# Substitutions in a minibinder against a Frigidibacter HPt domain-containing protein

The target is an HPt domain-containing protein from Frigidibacter.

Target sequence: MIASRLSALRIRFLDVLEGRLTEVELLRDRLDMGDRSEESRVESVRAICFAAHKTLGVAATLGFADLGMLSQRVELAATDYLDRREPPTTARMVVALTDDMLDEMALILARAGR

Starting binder sequence: MEEELFYRYYDEEALDLAELFYENGGDFDAVFRAILGNPSYSNEDTYRLAEEEFARLIRFFERHPGLLRRLRARRRRQ

Predicted starting complex, target first:
């Protein structure tokens, strides 16, 4: 009963992940552009932070452990960037971690035939 | 609104996971043991993260009484 419900939830998570991959790729590309305003960079990092949090909140629980860990790293870095914590996190650092998370998303989807 | 706050940090699969918890009488250990039956949890760090994130989700609904019921009702009307 519980195990079959978890399997169904994993399948639904993969559907959500397909859309999230596309969304985060766009945000990551915007962040990586060199001539964007501070406001635009903050907006992109905030959106990436929310996407990473949504991913982390379920991925780790549903058995996508590596994605959970990578999503946590993205959320922490994005939060440090937005909060101006010391030592400073740069937009380049957020982009690099986001690329690691995106690579894992793509790998998961490929394994599932997506 | 609390509904908007939920969807800022979570999606529909999190709602289903929370429903599973409460349908099993709020028995965290029983549900989490079923979760751990997945072989992806091969080391302590991944195991701990899964436990922390599941607990975090449940605490979110504990802090917002009635929200789970309202979100379920909203889904049925779509």
């Amino acid at each position: 009963m519980i195990a079959s419900r978890l399997s169904a939830l994993r399948i639904r998570f993969l559907d959500v992940l397909e859309g999230r991959l596309t969304e985060v790729e766009l945000l990551r590309d915007r962040l990586d552009m060199g001539d964007r305003s501070e406001e635009s960079r903050v907006e992109s990092v905030r959106a990436i932070c929310f996407a990473a949090h949504k991913t982390l909140g379920v991925a780790a629980t549903l058995g996508f452990a590596d994605l959970g860990m990578l999503s946590q790293r993205v959320e922490l870095a994005a939060t440090d960037y937005l909060d101006r914590r010391e030592p400073p996190t740069t937009a380049r650092m957020v982009v690099a971690l986001t690329d690691d998370m995106l690579d894992e998303m793509a790998l998961i989807l490929a394994r599932a035939g997506r | 609104m609390e509904e908007e706050l939920f969807y800022r940090y979570y999606d529909e699969e999190a709602l289903d996971l929370a429903e599973l918890f409460y349908e099993n009488g709020g028995d965290f250990d029983a549900v989490f043991r079923a979760i751990l039956g997945n072989p992806s949890y091969s080391n302590e760090d991944t195991y701990r993260l899964a436990e922390e994130e599941f607990a975090r989700l449940i605490r979110f609904f504990e802090r917002h009484p009635g929200l789970l019921r309202r979100l379920r009702a909203r889904r049925r009307r779509q």

Every structure here is predicted, and every binding outcome is computed from those structures rather than measured.

1. The first candidate changes binder Y to F at position 9 and A to I at 50. Y9 rests against target F50 and H53, and A50 against target A60. The candidate is predicted to bind more weakly than the starting design, which is kept. F9 holds H53 and adds a backbone hydrogen bond to it but loses F50, while I50 also reaches target T61. Either the lost aromatic contact or the added bulk could be responsible.

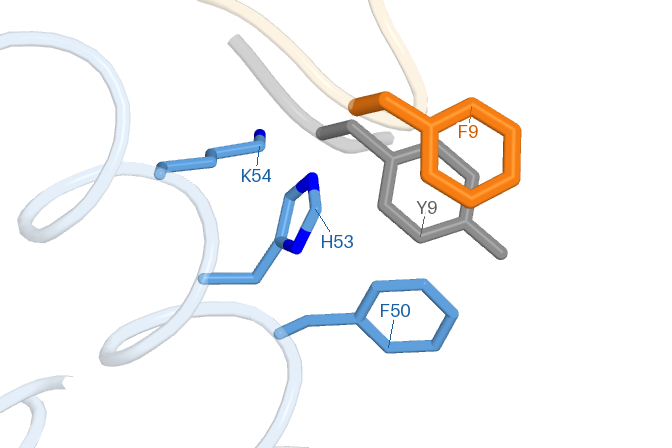
Y to F at position 9 near target F50, H53 and K54, with the old side chain gray, the new one orange and target residues blue. Here and below, any dashes link polar atoms that lie close in one sampled model; the text goes by what most predictions agree on, which may be fewer bonds.

2. Four substitutions come together: A to L at position 34, D to N at 45, L to Y at 49 and R to D at 56. Binder A34 touches target I2, and L49 lies against target L56, A60, G68 and M69; the other two have no steady partner. The set is predicted to reduce affinity greatly. No reliable pose emerges, so the cause is uncertain, though a tyrosine hydroxyl may suit the nonpolar patch at position 49 poorly.

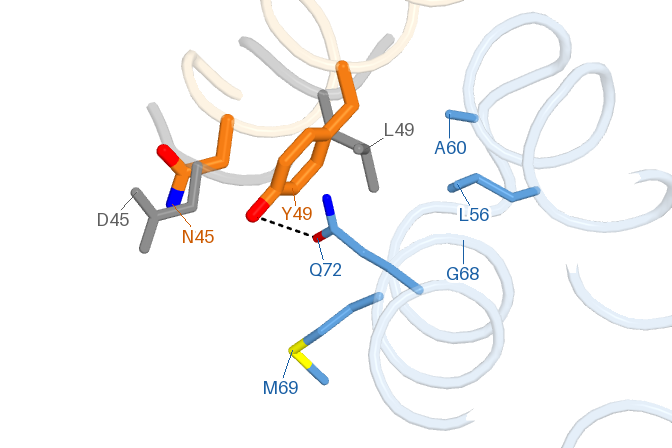
L to Y at position 49 and D to N at 45, with target L56, A60, G68, M69 and Q72.

3. This candidate has E to D at position 23, N to I at 24, I to V at 35 and F to R at 54. Binder E23 pairs with target R5, N24 touches target I2, I35 meets target L6 and T61, and F54 also meets T61. Computed binding is weaker, and the starting design stays. D23 keeps the salt bridge, but I24 only grazes I2, and both V35 and R54 lose T61. Thinner nonpolar packing probably outweighs a new salt bridge between binder D11 and target K54.

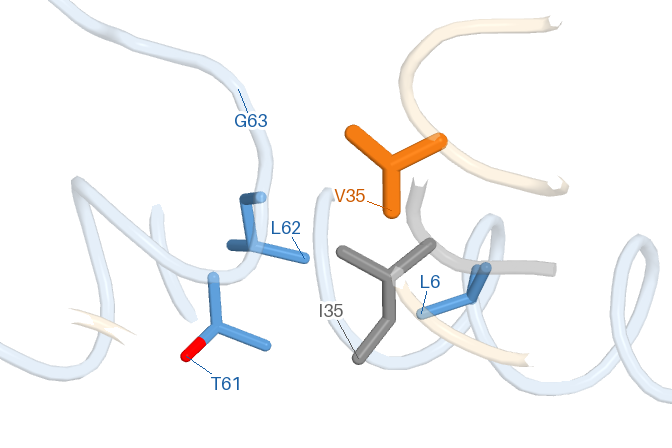
I to V at position 35, with target L6, T61, L62 and G63.

4. Next come L to H at position 17 and A to D at 50. Binder L17 sits against target L9 and T61, and A50 against target A60. These substitutions should make binding much weaker. The complex cannot be modelled with confidence. Both put polar groups into nonpolar contacts, where shedding water is likely to be costly.

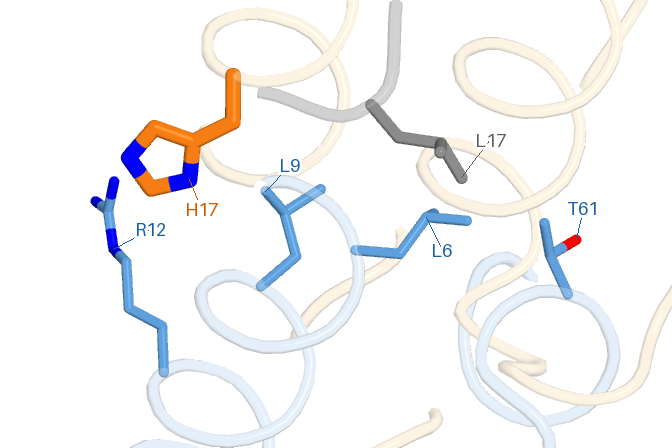
L to H at position 17, overlaid on the earlier pose, with target L6, L9, R12 and T61.

5. The substitutions are E to T at position 19, E to P at 44, F to L at 54 and L to F at 68. Of these binder residues, only F54 has a steady contact, with target T61. Predicted affinity stands above that of the starting design, and all four are carried forward in the new best design so far. L54 just brushes T61, and the other three still lack steady partners. Elsewhere, binder L17 gains target V58 and Y9 gains a backbone hydrogen bond to target H53, while I35 loses target L6. These contacts do not clearly explain the gain, which may be indirect.

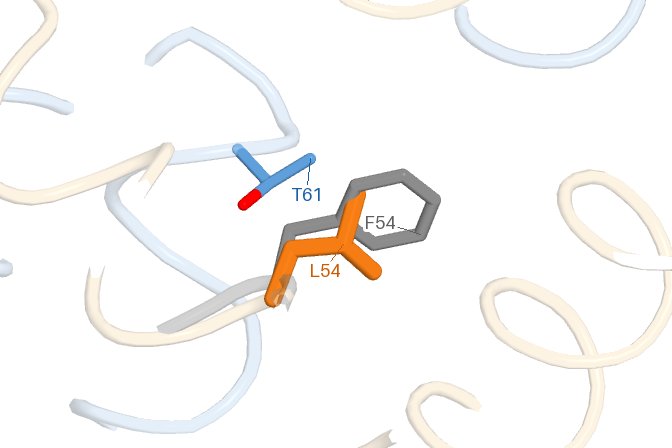
F to L at position 54, with target T61.

6. This candidate carries Y to S at position 10, L to W at 20 and R to G at 56. Binder Y10 lightly touches target H53, K54 and G57, L20 nestles against target I2, R5 and L6, and R56 now forms a salt bridge with target E75. It is predicted to bind far more weakly than the best design so far. No dependable pose is found. Tryptophan may be too large for its site, while glycine removes a charge pair and tends to destabilize helices.

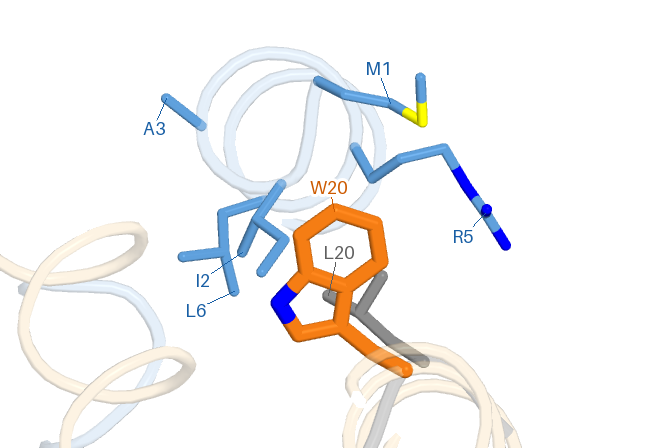
L to W at position 20, overlaid on the earlier pose, with target I2, R5 and L6.

7. Two substitutions fall in the binder's fourth helix: L to F at position 49 and E to Q at 53. L49 contacts target L56, A60, G68 and M69, and E53 contacts L56. The pair is predicted to enhance affinity, and both join the best design so far. F49 keeps all of leucine's partners and adds target Q72, while Q53 stays on L56. Binder Y10 also settles against target H53. The ring probably covers the patch more fully, and a neutral amide may be easier than a charge to place beside leucine, but the two effects are not separated.

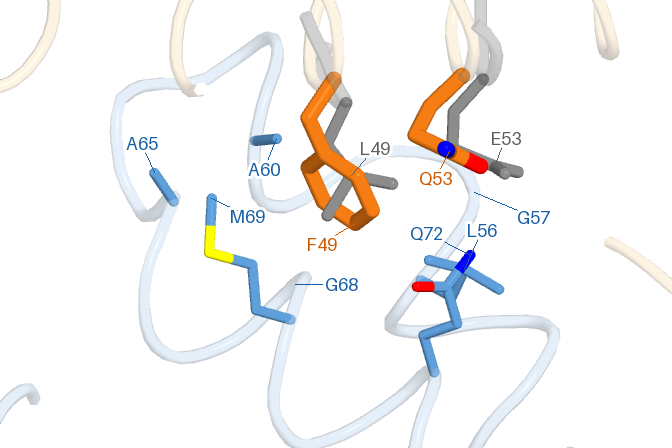
L to F at position 49 and E to Q at 53, with target L56, A60, G68, M69 and Q72.

8. The next candidate has A to K at position 34, P to V at 39 and T to E at 46. At this stage binder A34 touches target A3, T46 touches target M69, and P39 has no steady partner. Computed binding is tighter, so all three are carried forward. K34 lies against target I2, V39 reaches target G63, and E46 spans target A65 and M69. Binder E13 also trades a salt bridge with target R20 for one with R12. Broader packing may account for the gain, despite E46 sitting near the like charge of target D66.

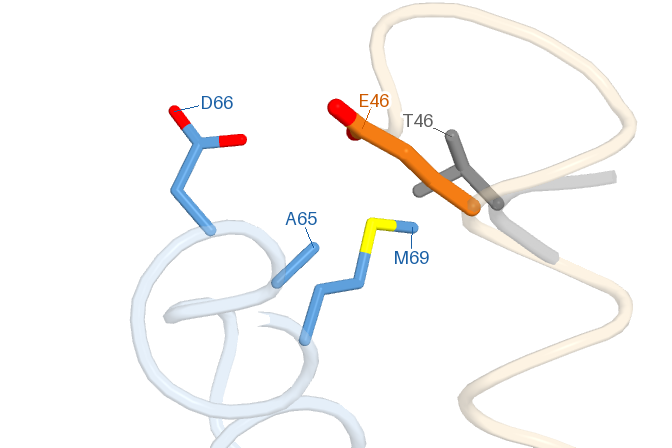
T to E at position 46, with target A65, D66 and M69.

9. Here the substitutions are E to F at position 12 and L to I at 17. Binder E12 only skims target R12, whereas L17 contacts target L9, V58 and T61. The pair should weaken binding, so neither is kept. F12 finds no steady partner, and I17 exchanges L9 for target L62. Binder E13 also loses V58, and L20 loses target I2. Isoleucine branches closer to the backbone than leucine, which may disturb the fit of the second helix.

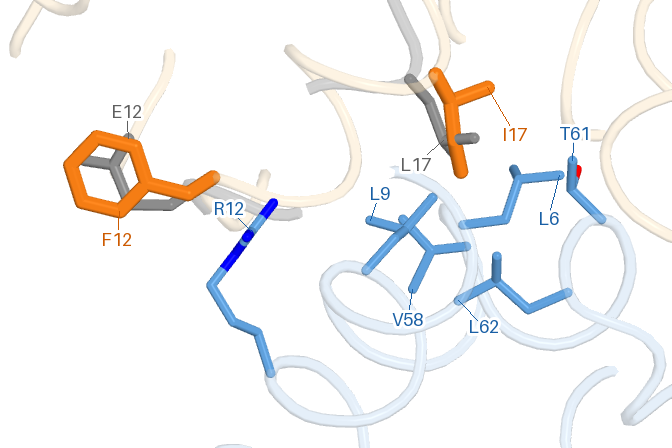
L to I at position 17 and E to F at 12, with target L9, R12, V58, T61 and L62.

10. This candidate changes T to R at position 19 and R to K at 56. Binder T19 makes slight contact with target R5, and R56 pairs with target E75. Predicted affinity falls far below that of the best design so far. R19 brings a positive charge close to R5, and K56 fails to keep the salt bridge. Binder Y10 also loses target H53 and G57. Repulsion at one site and lost attraction at the other probably combine.

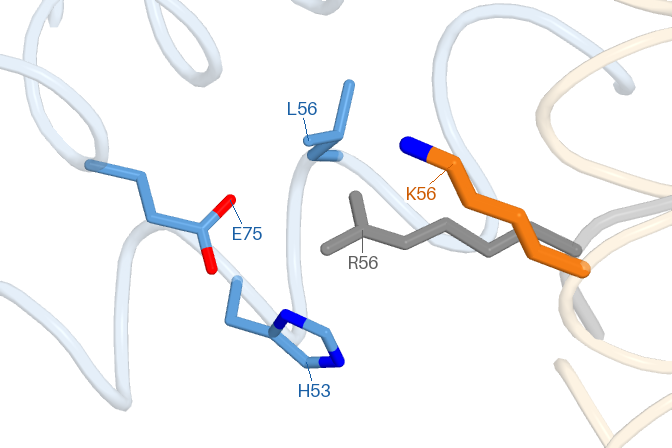
R to K at position 56, with target H53, L56 and E75.

11. The substitutions are Y to R at position 10, D to N at 45, L to Q at 54 and R to K at 56. Binder Y10 rests on target H53 and G57, D45 grazes target M69, L54 meets target T61, and R56 pairs with target E75. The candidate is predicted to be a much weaker binder. It has no trustworthy pose. Plausible causes include a new positive charge near target K54, a polar group against T61 and a weakened link to E75.

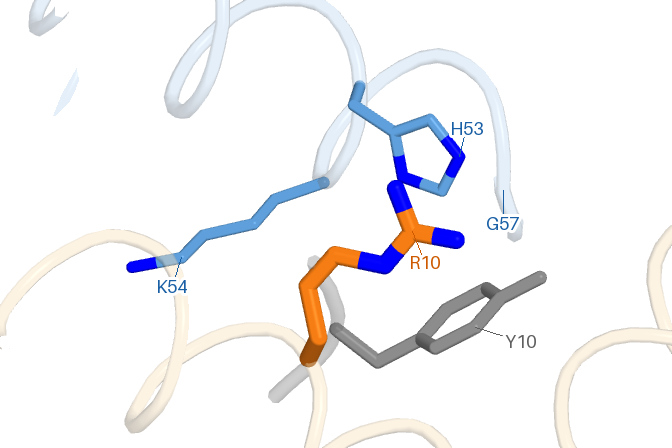
Y to R at position 10, overlaid on the earlier pose, with target H53, K54 and G57.

12. Two leucines are introduced, by Y to L at position 9 and E to L at 13. Binder Y9 contacts target F50 and H53, while E13 lies against target L9, F13 and V58 and forms a salt bridge with target R12. The predicted effect is a large reduction in affinity. The binder cannot be placed reliably. Leucine offers neither a ring nor a negative charge, so extra hydrophobicity probably cannot replace these specific interactions.

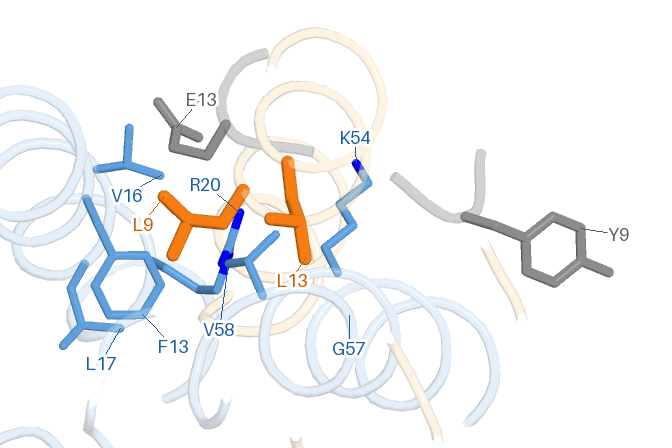
E to L at position 13 and Y to L at 9, overlaid on the earlier pose, with target F13, R20, K54 and V58.

13. This candidate combines D to Y at position 11, E to Y at 12, E to L at 13 and F to Y at 49. Binder D11 pairs with target R20, E12 skims target R12, and E13 pairs with it. F49 covers the patch around target L56 and M69. Computed binding is far weaker. The pose is again uncertain. Three acids are removed opposite an arginine-bearing surface, which could suffice, although the hydroxyl at position 49 may contribute.

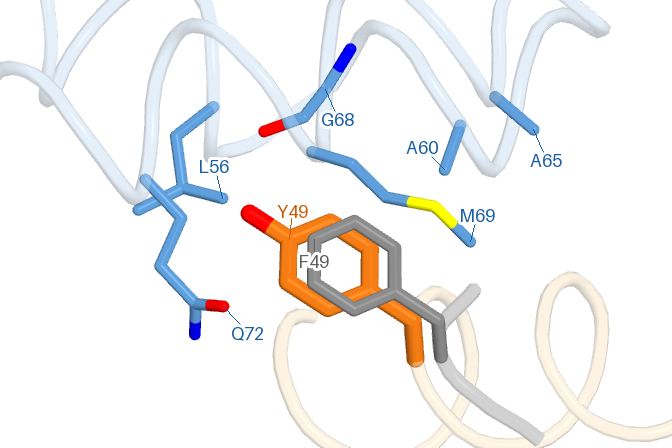
F to Y at position 49, overlaid on the earlier pose, with target L56, A60, G68, M69 and Q72.

14. Three conservative substitutions follow: L to I at position 20, E to D at 23 and R to K at 56. Binder L20 contacts target I2, R5 and L6, while E23 pairs with R5 and R56 with target E75. Together they should make binding weaker. I20 only brushes target L6 and L9, K56 only brushes target Q72, and both salt bridges disappear. Shape and reach appear to matter, though aspartate did reach R5 in candidate 3, so its loss here may depend on the accompanying changes.

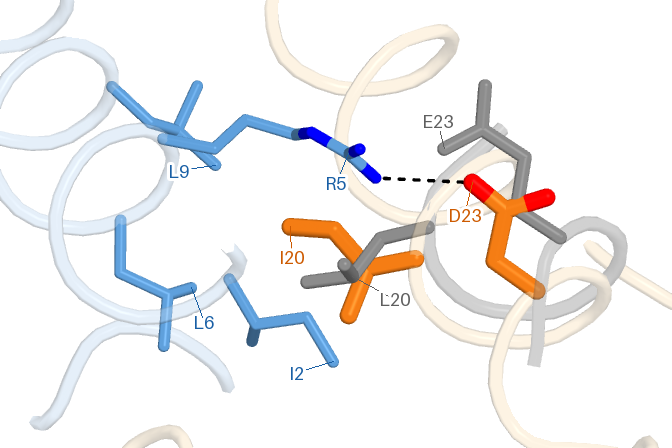
L to I at position 20 and E to D at 23, with target I2, R5, L6 and L9.

15. The next set is R to F at position 8, Y to F at 9 and E to K at 23. Binder R8 and Y9 both lean on target F50, Y9 also holds target H53, and E23 pairs with target R5. Predicted affinity stands well below that of the best design so far. No convincing pose is obtained. Lysine would turn attraction to R5 into repulsion, and the two phenylalanines may upset the packing on F50.

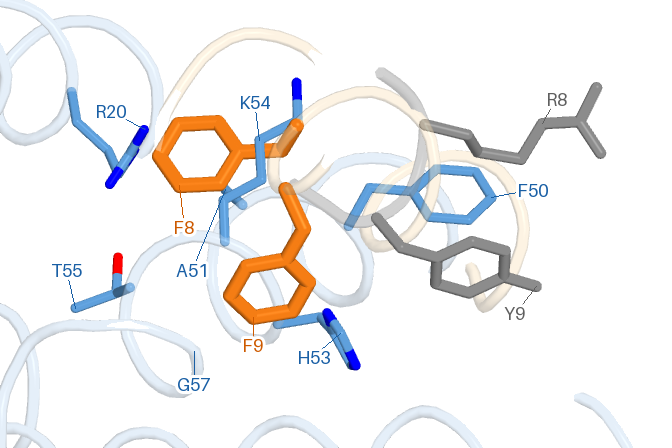
Y to F at position 9 and R to F at 8, overlaid on the earlier pose, with target F50, H53 and K54.

16. This candidate has V to Y at position 39, F to H at 49 and R to V at 56. Binder V39 touches target G63, F49 covers the patch around target L56 and M69, and R56 pairs with target E75. It is predicted to bind much more weakly. Without a reliable pose the cause remains open, but histidine is smaller and more polar than phenylalanine, and valine cannot form a salt bridge.

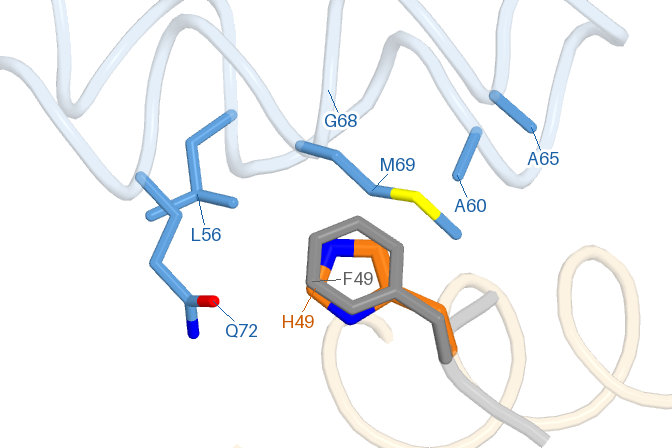
F to H at position 49, overlaid on the earlier pose, with target L56, A60, G68, M69 and Q72.

17. The substitutions are D to W at position 11, E to Q at 12 and E to L at 13. These binder acids face target R20 and R12, and E13 also contacts target L9, F13 and V58. The set is predicted to reduce affinity sharply. The binder adopts a different pose, with W11 against target A106, L107 and A110 and no steady partner for Q12 or L13. The shift suggests that the acids help hold the binder at its original site.

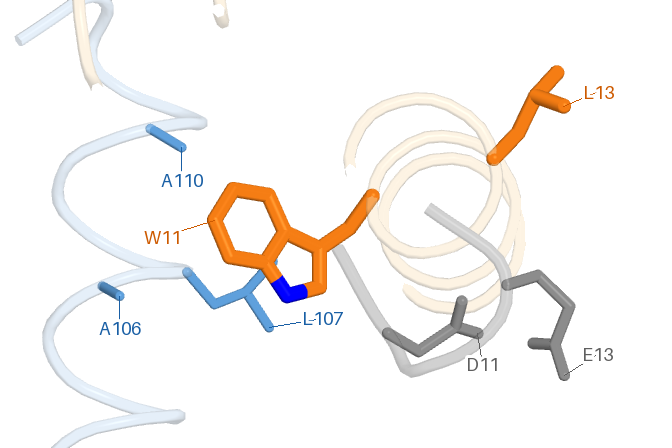
D to W at position 11 and E to L at 13, with the old binder overlaid on the new pose beside target A106, L107 and A110.

18. This candidate changes Y to F at position 9, D to Y at 11, I to E at 35 and Q to Y at 53. Binder Y9 contacts target F50 and H53, D11 pairs with target R20, I35 touches target L6, and Q53 touches target L56. Computed binding is much weaker. No pose is well supported. Losing the R20 salt bridge and placing a charge against L6 are both plausible causes.

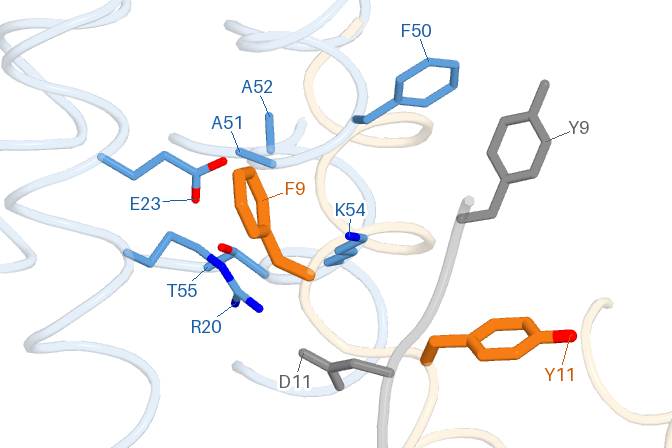
D to Y at position 11 and Y to F at 9, overlaid on the earlier pose, with target R20, F50 and K54.

The best design overall is candidate 8, which also carries the substitutions of candidates 5 and 7. Its interface is modelled with confidence, and it is predicted to bind far better than the starting design.

Final binder sequence: MEEELFYRYYDEEALDLATLFYENGGDFDAVFRKILGNVSYSNPDEYRFAEEQLARLIRFFERHPGLFRRLRARRRRQ

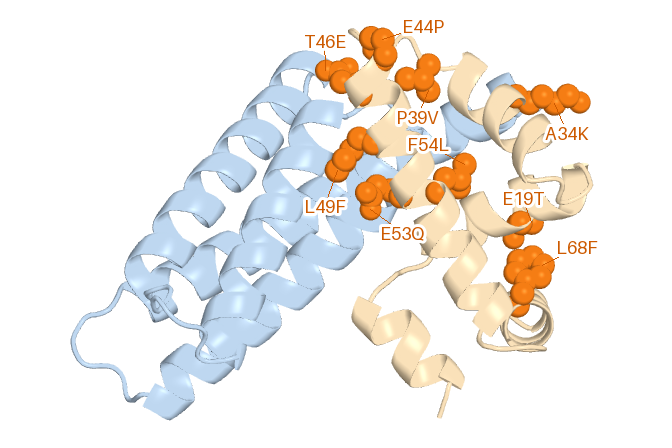
The whole final complex, with the target pale blue, the binder pale orange and side chains that differ from the start as orange spheres.

For this target, the predictions favor close nonpolar packing supported by complementary charges, although no substitution was tested alone. Leucines at binder positions 17 and 20 cover the target surface formed by I2, L6, L9, V58 and T61, with I35 and L54 adding nonpolar contacts. Phenylalanine at 49 suits the patch around target L56, A60 and M69, accompanied by a small residue at 50 and glutamine at 53. Tyrosines at 9 and 10 serve target F50, H53 and G57, and K34, V39 and E46 extend the packing.

The favored charges are acids at binder positions 11, 13, 16 and 23, facing target R20, R12 and R5, and arginine at 56, facing target E75. The predictions argue against replacing those acids with hydrophobic residues, placing positive charge near target R5, or putting polar side chains at binder positions 17, 35, 49, 50 and 54. Even close substitutes, such as isoleucine at 17 or 20, phenylalanine at 9 and lysine at 56, appear only in candidates predicted to bind more weakly.